Mutational analysis of a minibinder against human mucin-6

The target was human mucin-6 (MUC6), a gel-forming mucin of the stomach's protective mucus. Its binding site consisted mostly of loops, with hydrophobic side chains from strands and a short helical segment lying among charged loop residues.

Target sequence: GHCSLEGGSFVTTFDARPYRFHGTCTYILLQSPQLPEDGALMAVYDKSGVSHSETSLVAVVYLSRQDKIVISQDEVVTNNGEAKWLPYKTRNITVFRQTSTHLQMATSFGLELVVQLRPIFQAYVTVGPQFRGQTRGLCGNFNGDTTDDFTTSMGIAEGTASLFVDSWRAGNCPAALERETDPCS

Starting binder, 112 residues: DIRELVKKLIEESYKLLEEAKKAGDLTAIRDLFNAIMMLIEALKTGDPEKISEALLELSEALIEVAEKRGDPEAVELLLEAQELLRKALEENNPELIKEAIKLIAEAAELLG

Modelled complex:
């Protein structure tokens, strides 16, 4: 299963459902019982410096009982707040530089994260087949059916991305804002 | 009715989730999202075993919140609820589930 977070706040779910949203928050990207030690993958979005509702990915966070790994657009990797030299290993996770512009977090539990640092900060999430039907968050539920990929944190399938994304906010932040009424956006 | 009691508890848990968001407590946010979703899924099945397992997860999340706030009364209520839930699972006794839910709701009220 593949989920992508690409420029302009575009997301493609594990079931290949594309959507875009505008928001400045931390969101639950992926939560699943298949992630050990209460693991969750989160995505942080912020304004891109343009007032007409442009937002972009600025960090990806992997949080478990043992680790809080942050990969940010500043190209700094931290675990539990401490900057780490790459390659960086824990028991189940290795973070390394894949290319001059890409970092990879590989795991023993079927999660792989590739982060493009330049020219635009983007993220690509890959999960093994054991995750099928057992994911929650912005990457959808991975059940082969796009009609319920917008399942909220209340267990309700929505027809609009904004209600879905707002339900997965993991911080004190406003709901997804209206786009500015700029015809070019 | 266990179903109605669980629904009310889910509502209280969302209030606590919003408080965790305001506090920036990522661990509580993660744990409350998981526990609430487990309860919702368990209600769909109506299975007392799944409901008890979800309530154990919620109780554990709330114990961590209560310890951070220094609320030993809430901790005691939640520990008692967990004991009842483990016993309910061993004995297949849904009345113990009802008692546990009431204790968890009381603790959630103290924390809200």

The binder engaged this site mainly through helix 2, with support from helix 1. Each variant was made from, and compared with, the best design so far, called the parent. All structures and changes in binding were computed, not measured.

Y14Q replaced a helix 1 tyrosine that hydrogen-bonded to the backbone of target S153 and rested against target M154. Predicted affinity was lower, and the parent was kept. The variant could not be placed reliably on the target; the loss of a ring beside M154 may have been responsible.

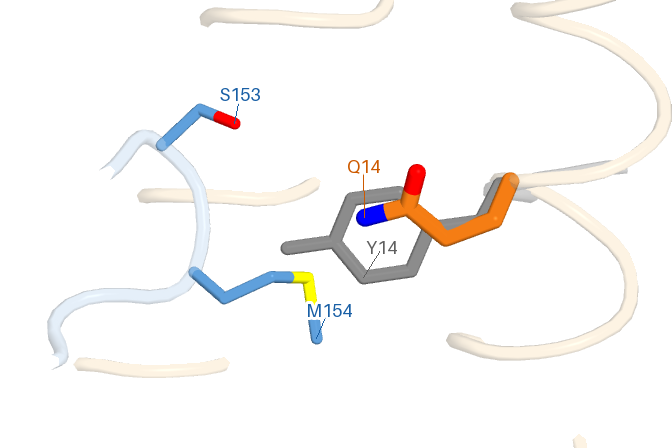
Y14Q near target S153 and M154, with the old side chain in gray, the new one in orange and target residues in blue. Dashes in these pictures mark polar contacts in a single prediction; the text goes by what most predictions agree on, which may be fewer bonds.

R30M changed a helix 2 arginine that lay against target D38, A40 and L63, hydrogen-bonded to the D38 backbone, and bonded through its own backbone to target Q31. By the model, this variant was far less likely to bind, and it was dropped. No dependable binding arrangement emerged. Methionine is long and flexible but lacks arginine's charge and hydrogen-bond donors, which suggested that the polar tip mattered.

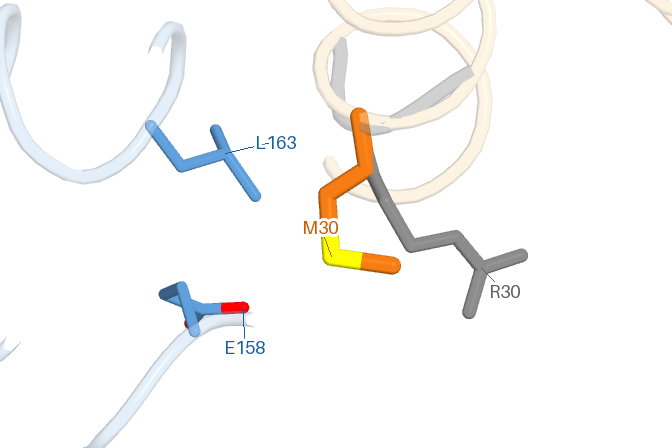
R30M with target E158 and L163, the parent superimposed on the variant's pose.

Y14H put histidine in place of the tyrosine that contacted target S153 and M154. The mutation was predicted to strengthen binding, and this variant became the parent. H14 stayed against M154 without the S153 hydrogen bond, while binder L26 gained contact with target L63. Taken with Y14Q, this suggested that a ring was useful here and the hydrogen bond dispensable.

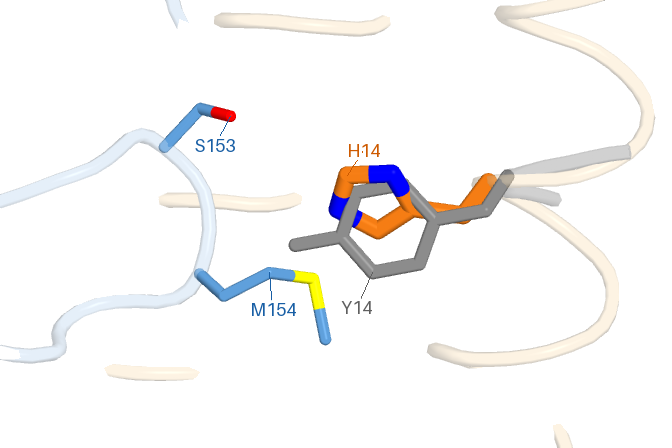
Y14H beside target S153 and M154.

I29M+M38E altered two helix 2 residues: I29 sat against target A170, and M38 only grazed target R136. The modelled interaction became much weaker, so neither mutation was kept. The binder's position was uncertain. A longer side chain may have fitted poorly at A170, but its effect could not be separated from that of the added charge.

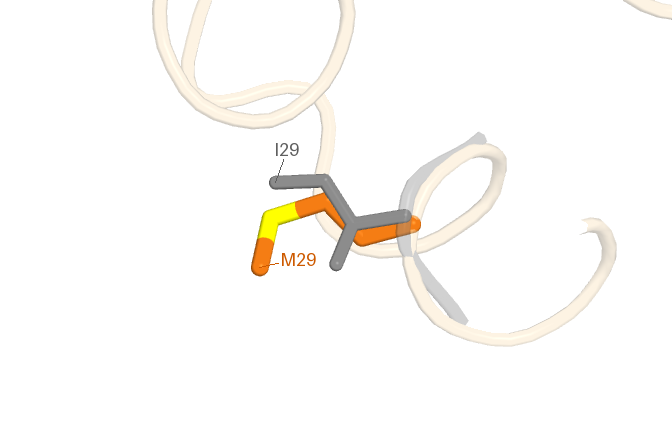
I29M with the parent overlaid on the variant's pose and no target residue near enough to draw.

In K21Q+N34A, the original lysine hydrogen-bonded to the backbones of target R169 and N172, despite lying near R169's like charge, and the asparagine hydrogen-bonded to target R136. Predicted affinity was far lower, and the parent stood. No well-defined complex was obtained. Alanine cannot make asparagine's side-chain hydrogen bonds and glutamine has less reach than lysine, so lost polar contacts may have outweighed any relief of repulsion.

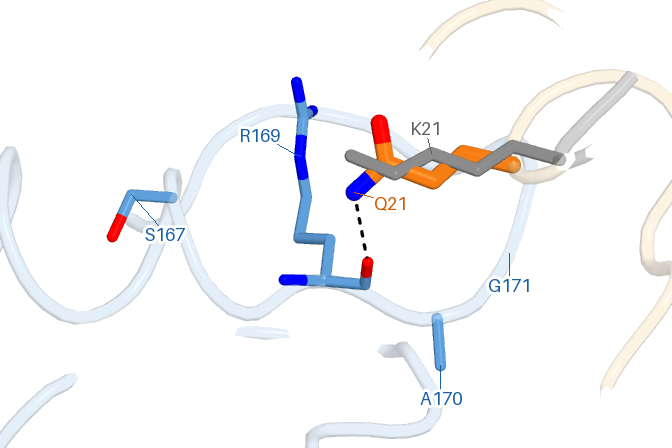
K21Q with target S167, R169, A170 and G171.

L26Y+I29R+I40K replaced three aliphatic residues of helix 2. L26 touched target M42 and L63, I29 touched target A170, and I40 touched target M154. The variant was predicted to bind much more weakly and was discarded. Its contacts could not be assigned with confidence. Placing charges against nonpolar side chains was a plausible cause, as was the bulk of tyrosine.

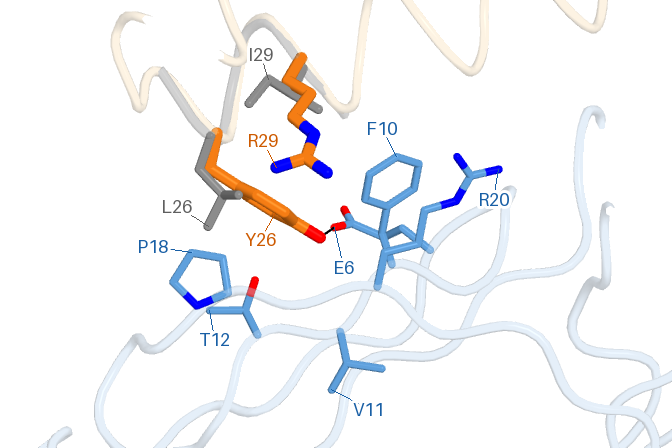
L26Y+I29R with target E6, F10, V11, T12, P18 and R20, the parent superimposed on the variant's pose.

T27S+I29V+D31L also lay in helix 2, where T27 brushed target L63, I29 met target A170, and D31 sat near the likewise negative target D38. Predicted affinity was higher, and all three mutations were carried forward. S27 and V29 kept their predecessors' contacts, while L31 now rested on D38. Binder K21 gained contact with target A170 and G171, binder L26 exchanged L63 for A170, and binder R30 lost its packing against D38. Relief of charge repulsion was a likely explanation, although D31L was not tested alone.

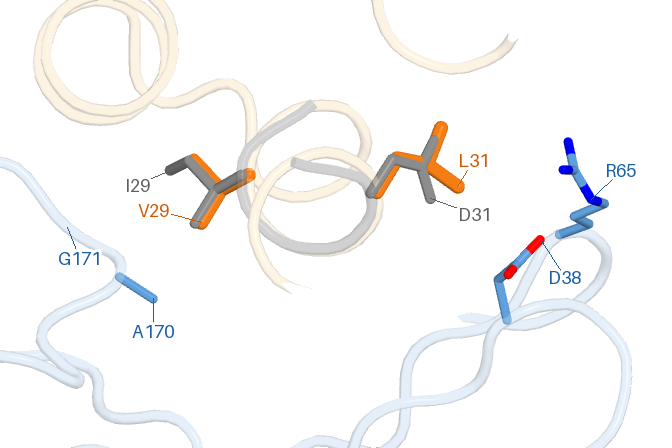
I29V+D31L with target D38, R65, A170 and G171.

L31H+M37Y changed the leucine on target D38 and a helix 2 methionine nestled among target R136, S153 and W168. Predicted affinity was essentially unchanged, and the parent was retained. H31 hydrogen-bonded to target R65 and binder R30 formed a salt bridge with D38. However, Y37 touched only R136, and binder E41 lost its salt bridge to that residue. These gains and losses may have cancelled.

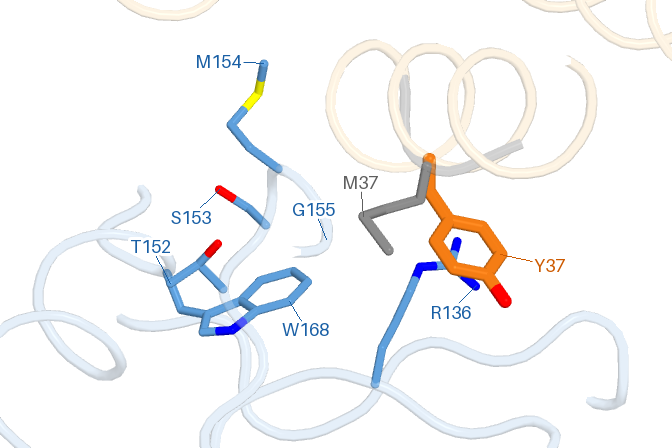
M37Y with target R136, T152 to G155, and W168.

L26I+M37H exchanged the leucine against target M42 and A170 and the methionine against target R136, S153 and W168. The modelled interaction weakened, and the pair was set aside. I26 touched target L63 instead, and H37 contacted only R136, hydrogen-bonding to it while binder N34 ceased to. Binder K21 and F33 also lost contact with target G171 and R169, respectively. The new hydrogen bond apparently did not make up for the reduced packing.

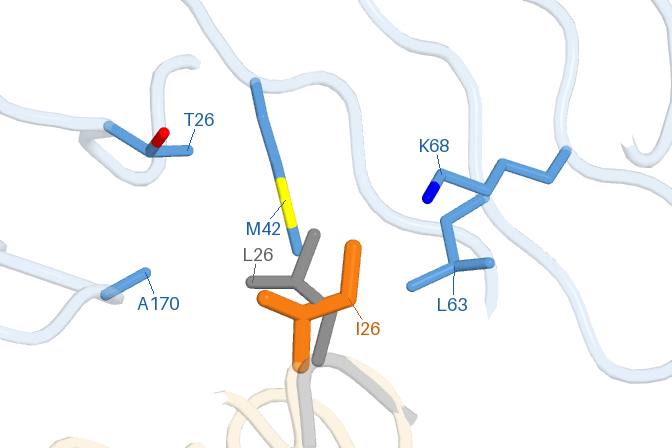
L26I with target T26, M42, L63, K68 and A170.

L26D+M37E placed acids at the same two hydrophobic contact positions. This was predicted to weaken binding greatly, and the parent remained. D26 formed a salt bridge with target K68, as did binder E37 with target R136, but these positions no longer touched target M42, A170, S153 or W168. Binder K21 also lost its backbone hydrogen bond to target N172. Charged groups are costly to remove from water, and the salt bridges probably could not replace the nonpolar contacts.

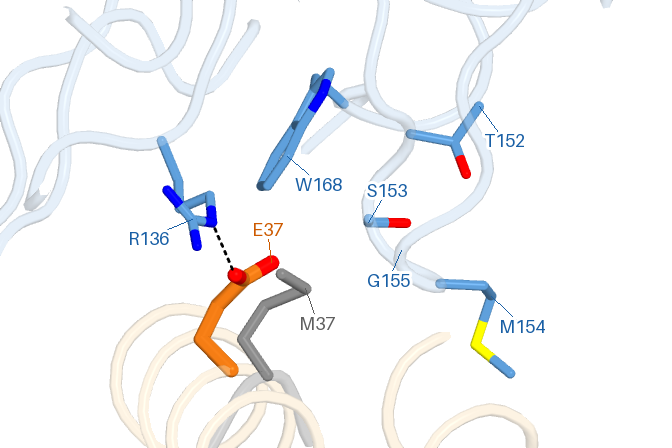
M37E with target R136, T152 to G155, and W168.

M37W+E57K changed the methionine among target R136, S153 and W168, together with a helix 3 glutamate near the negative charge of target D38. The variant was predicted to bind more tightly and became the parent. W37 kept methionine's partners and added target T151 and G155, while K57 formed a salt bridge with D38. Binder H14 lost contact with target M154, and binder E41 lost its bridge to R136. Broader packing and complementary charge could both have contributed.

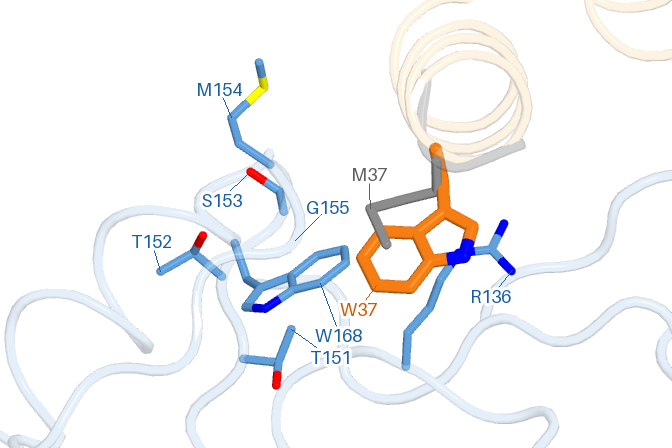
M37W with target R136, T151 to G155, and W168.

N34K+W37Y+K57H replaced that tryptophan, the lysine paired with target D38, and an asparagine now hydrogen-bonded to target D38 and R136. The model rated the variant less likely to bind, and it was not kept. K34 took over the D38 salt bridge, and H57 hydrogen-bonded to D38. Y37 retained R136 but reached target P33 and the Q134 backbone in place of T151, S153, G155 and W168. Vacating that patch may have been costly, though the mutations were not tested separately.

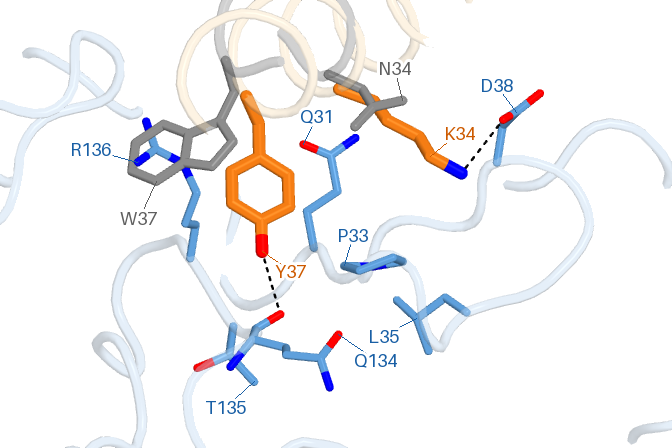
N34K+W37Y with target residues including Q31, P33, D38, Q134 and R136.

I40W enlarged the helix 2 residue lying against target M154. The modelled interaction was about as strong as before, so isoleucine stayed. W40 also lay against M154, and binder H14 regained contact there, while binder K57 came near the like charge of target R65. The larger ring found no new partner, which may explain the lack of benefit.

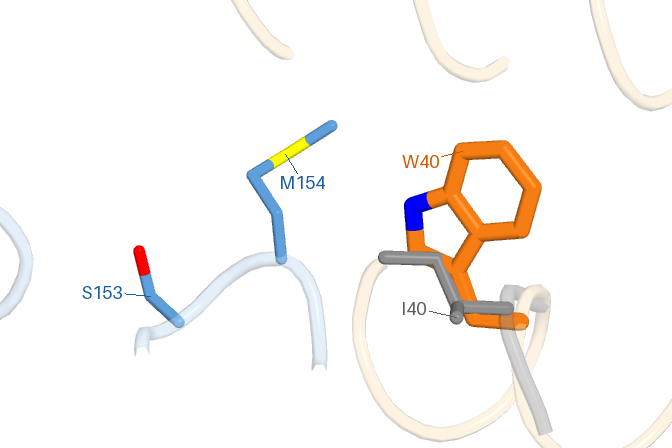
I40W beside target S153 and M154.

E60W replaced a helix 3 glutamate that formed a salt bridge with target R65 but also lay near target D38. Predicted affinity hardly moved, and the parent was kept. W60 made no lasting contact with the target, although binder H14 again touched target M154. Removing an attraction and a repulsion together probably left little net change.

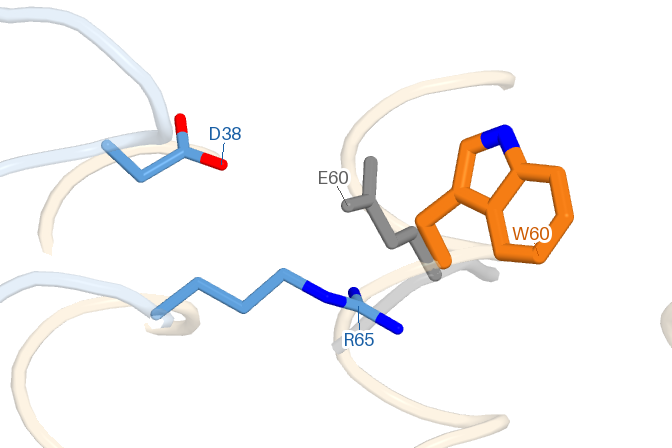
E60W with target D38 and R65.

The best design overall carried Y14H+T27S+I29V+D31L+M37W+E57K. Its predicted affinity was far higher than that of the starting binder, and its interface was modelled with confidence.

Final binder: DIRELVKKLIEESHKLLEEAKKAGDLSAVRLLFNAIWMLIEALKTGDPEKISEALLKLSEALIEVAEKRGDPEAVELLLEAQELLRKALEENNPELIKEAIKLIAEAAELLG

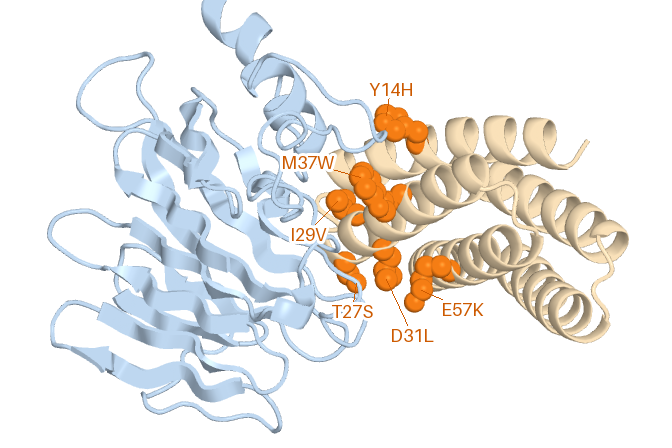
The whole final complex, with the target in pale blue, the binder in pale orange and side chains that differ from the start as orange spheres.

Overall, the predictions favored a hydrophobic face on binder helix 2. Tryptophan at 37 spanned target R136, W168 and the loop around S153, beside binder F33, which was never varied and covered target I28 and W168. Aliphatic residues completed the face: leucine at 26 against target M42 and A170, valine at 29 against A170, and isoleucine at 40 against target M154. Near target D38, the favored designs replaced acids with leucine at 31 and lysine at 57. They also kept the hydrogen-bonding binder residues K21, R30 and N34, of which only R30 was tested alone, and had histidine at 14 rather than tyrosine or glutamine.

The predictions argued against charged residues at binder positions 26, 29, 37 and 40, and against trading broad packing for isolated polar contacts, although this evidence came from combined mutations. Extra bulk at 40 or 60 brought no predicted gain.